The target was a MarR-type helix-turn-helix domain protein from Candidatus Thorarchaeota. The site examined spanned a loop, neighbouring helical surface, and a pair of strands with the turn between them.

Target sequence: MVMMMSSVSEIILRTQQEPSCMVIMSEEITELQKNILRLILADNRRPNAIASILRRRNFACNQNDIVQALLDLEKRNLVEKLTTKAWTAKENAEDYID

Starting binder, a 67-residue minibinder: PSKEEIRRRLERRFRRLTRRYKFAYRKIQKYRRMGPGAAGLAEFYEKRDDAIGDVMDVIINMLFALN

Predicted structure:
């Protein structure tokens, strides 16, 4: 039985998914990013508002964490800016939160 | 006035602003889908959305400062 939780788990993120190593690049979004997508798929939001909601749900994050996560999501073509400060999710983002 | 009362007042104002923010957001999407002829209307609501959001950000900061 392949153990995904081997020690050093250095392989957990990579080796257990070796055939899908390149696919990992499209599935390497963090839990924070998944929660961000869930929020903005429902409605557009600004980073400060996103941080406020997630902190009330006991996630340890601040506005800078949200901005960084959004920039990474933008590079993956999963979000875009609606205004100078508000972000919205693209249609394909739904594939990453189920 | 107690911290709890101040917090409740700020949260009520935030909820009212949230409704206006969502309204502007829907208008942006509506007019963008209508094409270039409605670009001016979309821009109007983009500016309104940003202005409302700026006030909401101030309220968020005030709520955090209350501890």
């Amino acid at each position: 039985m392949v153990m995904m939780m081997s020690s050093v788990s250095e392989i957990i993120l990579r080796t257990q998914q070796e055939p899908s190593c390149m696919v990992i690049m499209s599935e390497e979004i963090t839990e924070l990013q998944k929660n961000i997508l869930r929020l903005i798929l429902a409605d557009n939001r600004r980073p400060n508002a996103i941080a406020s909601i997630l902190r009330r749900r006991n996630f340890a994050c601040n506005q800078n964490d949200i901005v960084q996560a959004l920039l990474d999501l933008e590079k993956r073509n999963l979000v875009e800016k609606l205004t100078t400060k508000a972000w919205t999710a693209k249609e394909n983002a739904e594939d990453y939160i189920d | 006035p107690s911290k709890e009362e101040i917090r409740r007042r700020l949260e009520r104002r935030f909820r009212r602003l949230t409704r206006r923010y969502k309204f502007a957001y829907r208008k942006i999407q509506k007019y963008r889908r209508m094409g270039p002829g409605a670009a001016g209307l979309a821009e109007f609501y983009e500016k309104r959305d940003d202005a409302i959001g700026d006030v909401m950000d101030v309220i968020i900061n005030m709520l955090f400062a209350l501890n």

All structures and outcomes here were computed, and none was tested at the bench. The starting binder, which served as the first lead, could not be placed on the target with confidence, so its residues had no known contacts.

The first mutant combined E11Q in binder helix 1 with G53W in helix 2. It was predicted to bind the target less well than the current lead. Its placement stayed uncertain, leaving no contacts to explain the drop.

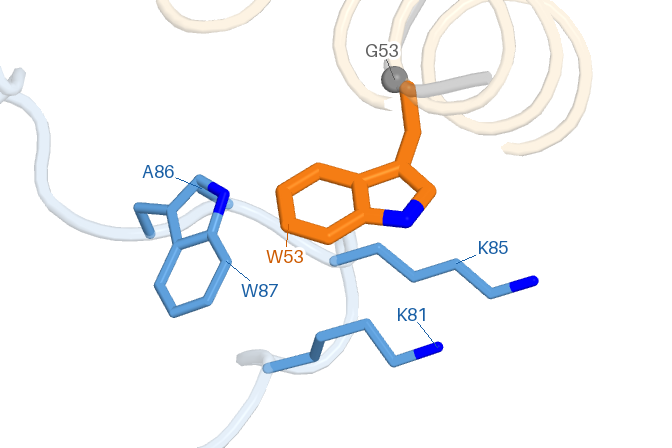
G53W near target Lys81, Lys85, Ala86 and Trp87, with the old binder laid onto the new pose (old side chain gray, new one orange, target residues blue). These views use one predicted model apiece and draw its polar contacts as dashes; the discussion ignores those that don't recur across predictions.

E46Q and D54E neutralized one helix 2 acid and lengthened another. Predicted binding went down against the current lead, again without a reliable pose.

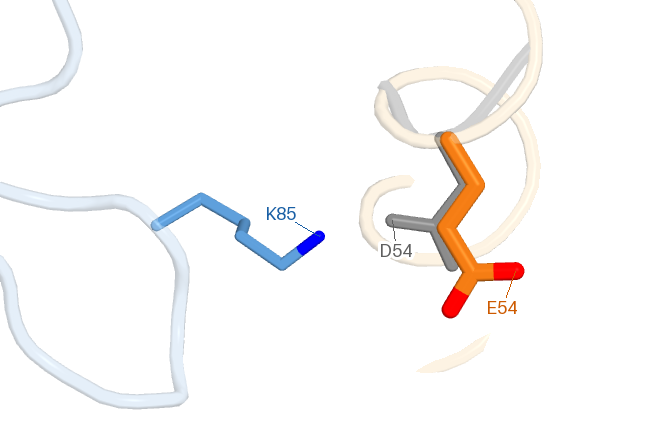
D54E near target Lys85, with the old binder overlaid on the new pose.

D54L made the binder's Asp54 hydrophobic and gave a predicted loss of affinity. No dependable interface emerged to show why.

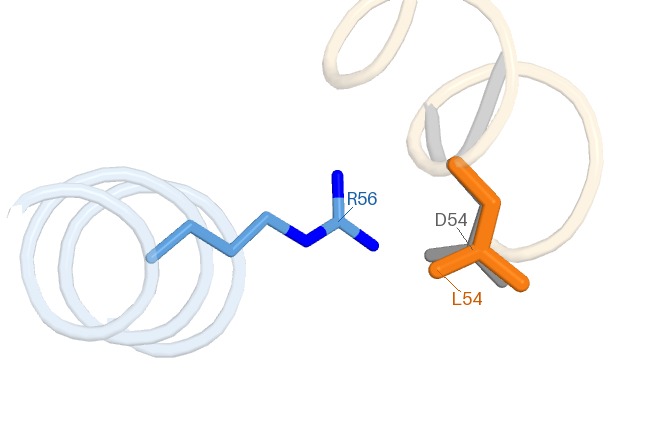
D54L near target Arg56, with the old binder overlaid on the new pose.

D50W put a large aromatic ring one turn earlier in helix 2. The mutant was modelled as a poorer binder than the current lead, and its position remained unresolved.

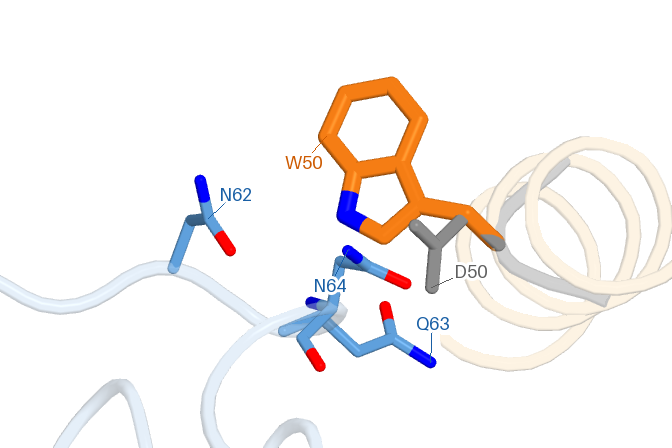
D50W near target Asn62, Gln63 and Asn64, with the old binder overlaid on the new pose.

D57N removed the charge of the binder's Asp57, also in helix 2, while keeping its shape. Computed binding fell, and the pose was still uncertain.

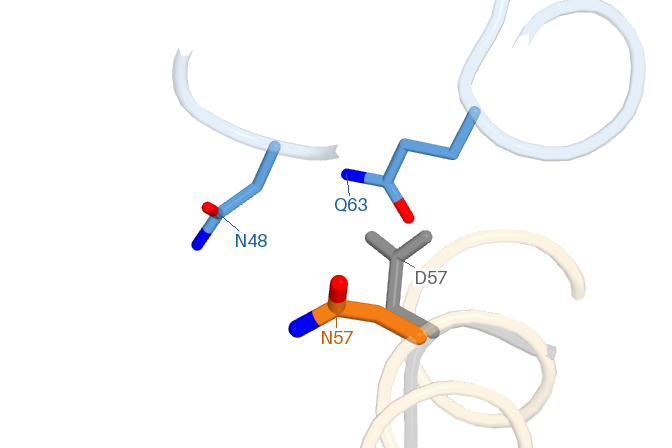
D57N near target Asn48 and Gln63, with the old binder overlaid on the new pose.

D57I placed a branched hydrocarbon at the same position. Predicted affinity dropped here too. Both substitutions removed a negative charge, which may have mattered, but neither gave a trustworthy pose.

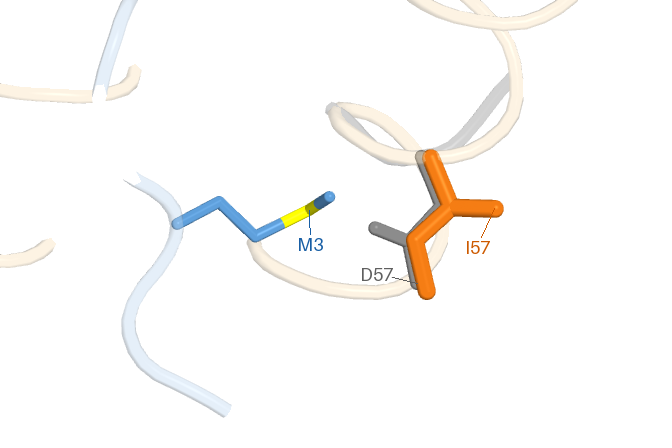
D57I near target Met3, with the old binder overlaid on the new pose.

I60V shortened the binder's Ile60, late in helix 2, by one carbon. This mutant was expected to bind worse than the current lead and found no settled position.

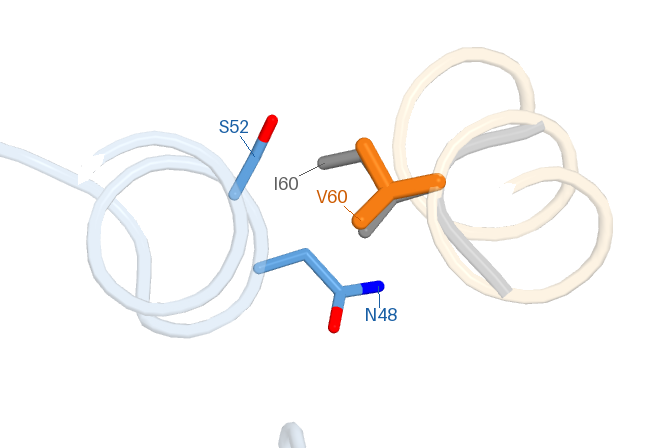
I60V near target Asn48 and Ser52, with the old binder overlaid on the new pose.

E46Q was then paired with N61A, which trimmed a helix 2 amide to a methyl group. Predicted binding declined, with no reliable contacts to interpret.

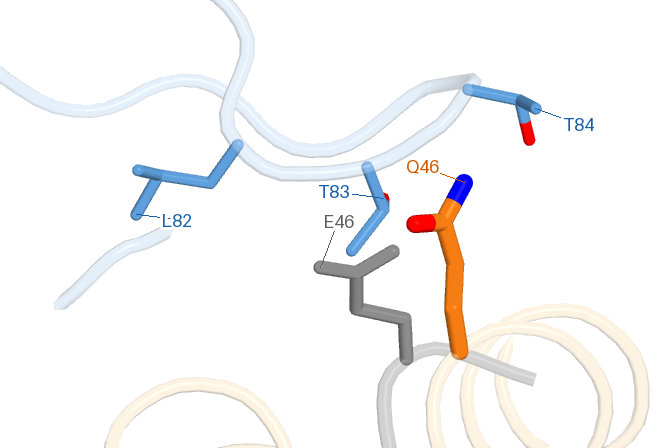
E46Q near target Leu82, Thr83 and Thr84.

E46R reversed the charge of the binder's Glu46. The result was a computed loss of affinity and another uncertain pose.

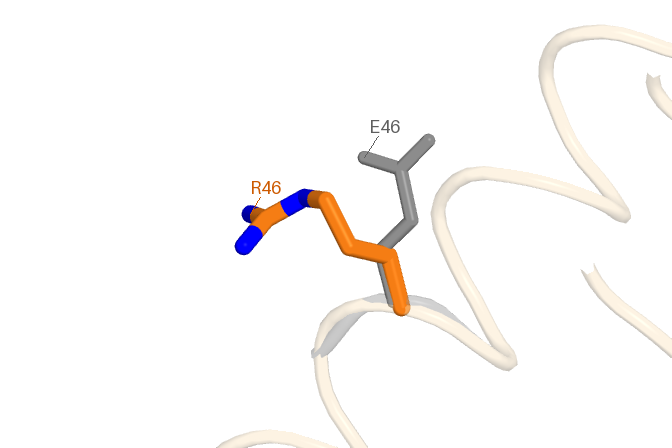
E46R, with the old binder overlaid on the new pose and no target residue close enough to draw.

Y25W enlarged an aromatic side chain in helix 1. The mutant was predicted to bind about as well as the current lead. It also lacked a reliable pose and was not kept.

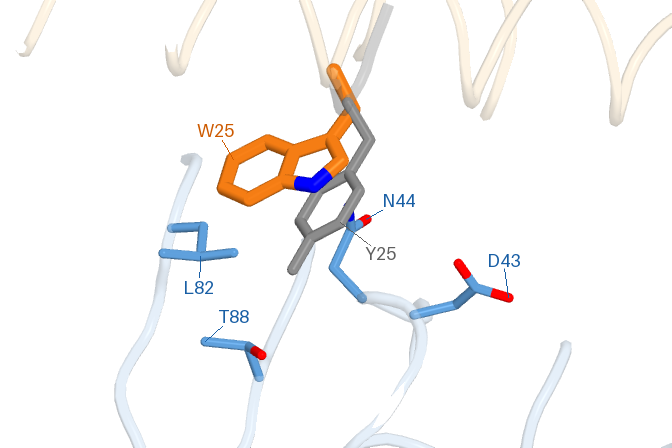
Y25W near target Asp43, Asn44, Leu82 and Thr88.

D50E and D54G lengthened one helix 2 acid and removed the side chain of the next. Modelled binding went down, and no clear interface formed.

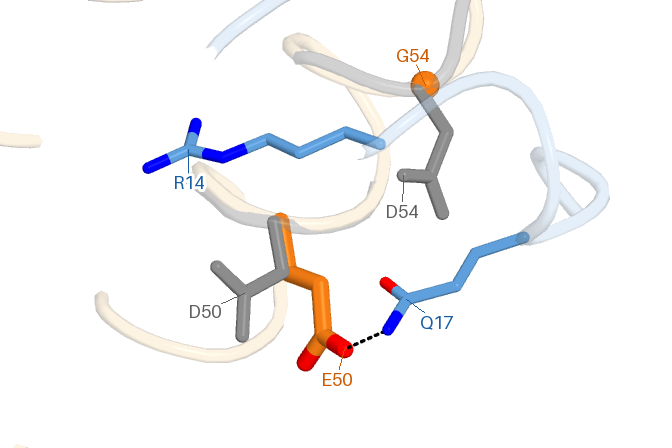
D50E and D54G near target Arg14 and Gln17, with the old binder overlaid on the new pose.

E43K and I60E, both in helix 2, reversed one charge and turned a hydrophobic residue into an acid. They gave a large predicted gain in affinity, and this mutant became the current lead. The binder now had a defined pose, in which its Glu60 formed a salt bridge with target Arg46 and a hydrogen bond to target Asn48. Binder Lys43 made no lasting contact. A carboxylate suits an arginine beside an amide better than isoleucine or valine does, so Glu60 plausibly anchored the pose, although neither substitution was tried alone.

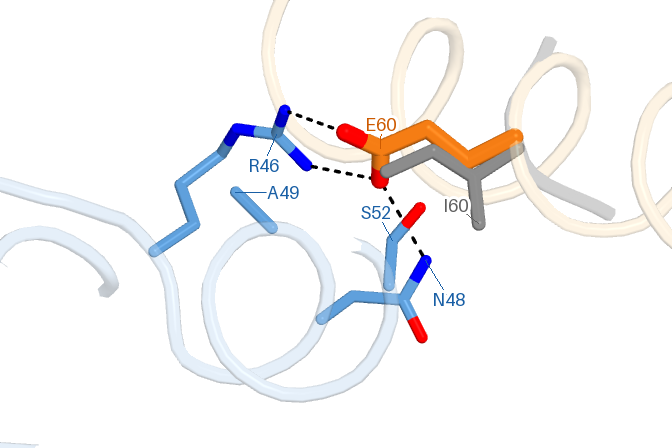
I60E with target Arg46, Asn48, Ala49 and Ser52.

R9I and Q29L replaced polar helix 1 residues, neither of which was in regular contact with the target. The mutant was predicted to be a better binder than the current lead, and both substitutions were carried forward. The new side chains also stayed clear of the target, while packing against target Lys85 passed from binder Asp54 to binder Asp50. The contacts did not explain the gain, which may have been indirect.

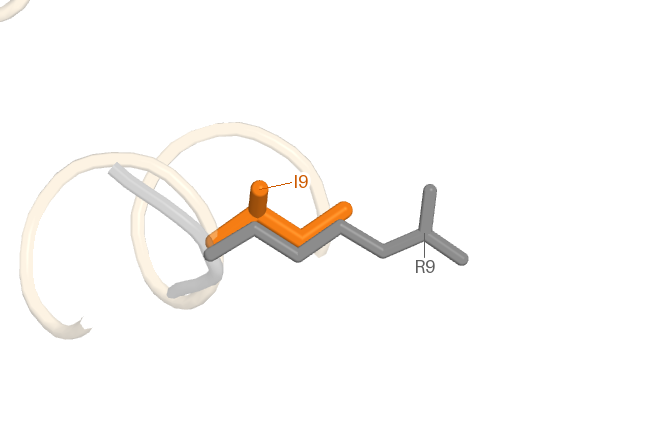
R9I, with no target residue close enough to draw.

E60A and F64M changed the far end of helix 2. Binder Glu60 had engaged target Arg46 and Asn48, and binder Phe64 had rested on target Arg55. Predicted binding fell sharply. Ala60 merely lay against target Asn48, Met64 touched target Ser52 and Arg55, and the pose shifted. Binder Tyr21 left target Arg46 for Asn44, and binder Tyr25 left target Thr83 and hydrogen-bonded to Thr88. Losing the carboxylate was the likelier cause, consistent with the earlier nonpolar residues at position 60, but F64M could have contributed.

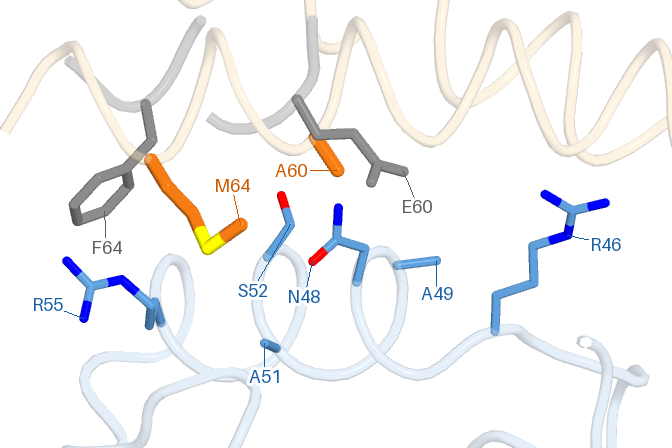
E60A and F64M with target Arg46, Asn48, Ala49, Ala51, Ser52 and Arg55.

D49L replaced a helix 2 aspartate that only grazed target Thr83. Predicted affinity rose, and the mutant became the current lead. Binder Leu49 packed against target Thr83 and Lys85. Binder Tyr21 gained hydrogen bonds to target Asn44 and the Lys85 backbone, and binder Tyr25 moved from target Thr83 to Ala86. Hydrogen bonds from binder Asp50 to target Thr84 and from the binder Asp57 backbone to target Asn48 were lost. Leucine probably helped by covering the threonine methyl group and the hydrocarbon stem of the lysine, surfaces poorly suited to an acid.

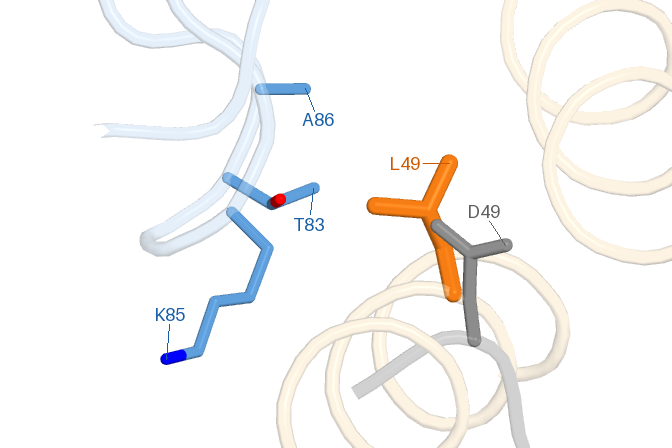
D49L with target Thr83, Lys85 and Ala86.

E46Q and D57V removed two helix 2 charges. Binder Glu46 had lain against target Thr83, while binder Asp57 had formed salt bridges with target Arg46 and Lys85 and touched Asn48. The mutant was predicted to bind far worse than the current lead and could no longer be placed reliably. Valine cannot pair with those basic residues, a likely reason that agreed with the earlier declines for D57N and D57I. However, every mutant altering Glu46 had also fared worse, so the two effects could not be separated.

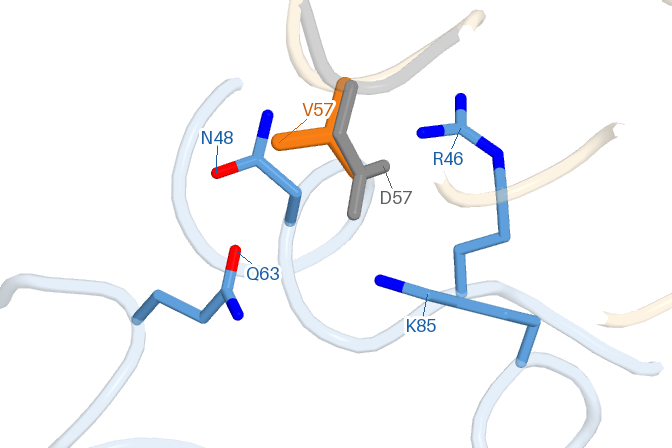
D57V with target Arg46, Asn48, Gln63 and Lys85, the mutant being laid onto the earlier design's pose.

I28T and M56Y altered both helices. Binder Ile28, in helix 1, had brushed target Thr83, and binder Met56, in helix 2, had packed against target Arg46. Computed binding dropped steeply. Neither new residue held a contact with the target. Binder Asp50 and Asp54 gained salt bridges to target Arg46, but binder Tyr21, Tyr25 and Leu49 lost contacts at target Lys85 and Ala86. A rigid tyrosine may have fitted the arginine less well than flexible methionine, though the smaller, polar Thr28 could equally have loosened the interface.

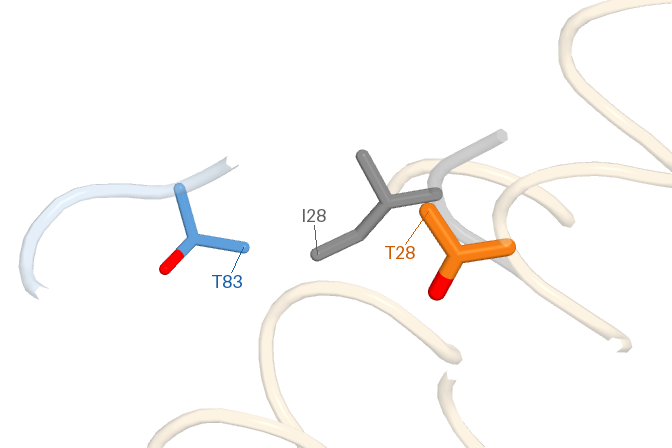
I28T with target Thr83.

I28H and D50S changed binder Ile28 again, together with binder Asp50. That aspartate had hydrogen-bonded to target Thr83 and the Lys85 backbone and had packed against Lys85. The pair gave a large predicted loss of affinity. His28 only skimmed target Leu82 and Thr83, Ser50 only skimmed target Thr84 and Lys85, and binder Leu49 came off target Lys85. Added contacts around target Asn48, Ala49 and Arg55 did not compensate. Serine was probably too short to reproduce the aspartate's hydrogen bonds, but a cost from His28 could not be excluded.

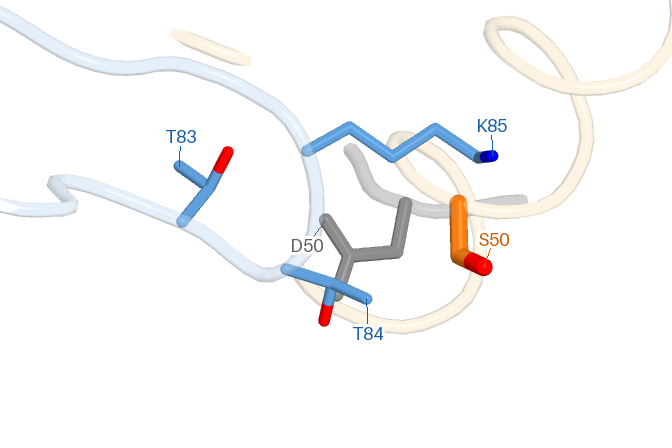
D50S with target Thr83, Thr84 and Lys85.

The best design overall was the D49L mutant, carrying R9I, Q29L, E43K, D49L and I60E. It had a confidently modelled interface and was predicted to bind far better than the starting binder.

Final sequence: PSKEEIRRILERRFRRLTRRYKFAYRKILKYRRMGPGAAGLAKFYEKRLDAIGDVMDVIENMLFALN

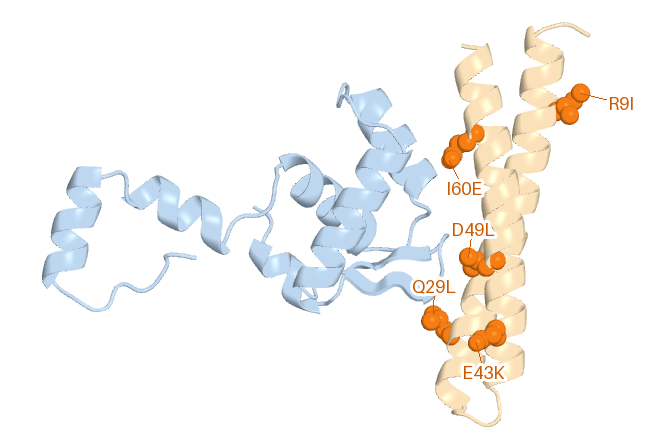
The whole final complex, with the target pale blue, the binder pale orange and side chains that differ from the start shown as orange spheres.

The predictions favored an acidic face on binder helix 2, set against the target's Arg46 and Lys85. Binder Glu60 paired with Arg46, Asp54 with Lys85, and Asp57 with both, while binder Glu60 and Asn61 hydrogen-bonded to target Asn48. At the target's Thr83 to Lys85 turn, they favored a hydrogen-bonding aspartate at binder position 50 beside a hydrophobic leucine at 49, with Glu46 resting on the threonine. Binder Met56 supplied flexible packing against target Arg46. From helix 1, binder Tyr21 hydrogen-bonded to target Asn44 and the Lys85 backbone, Tyr25 covered target Asn44, Leu82 and Ala86, and Arg32 bonded to the target's Leu82 backbone.

The predictions disfavored removing the acids at binder positions 46, 50, 54, 57 and 60, making Ile28 polar, or putting tyrosine at 56. Several of those warnings rested on paired substitutions or uncertain poses, so the contribution of each residue remained an inference.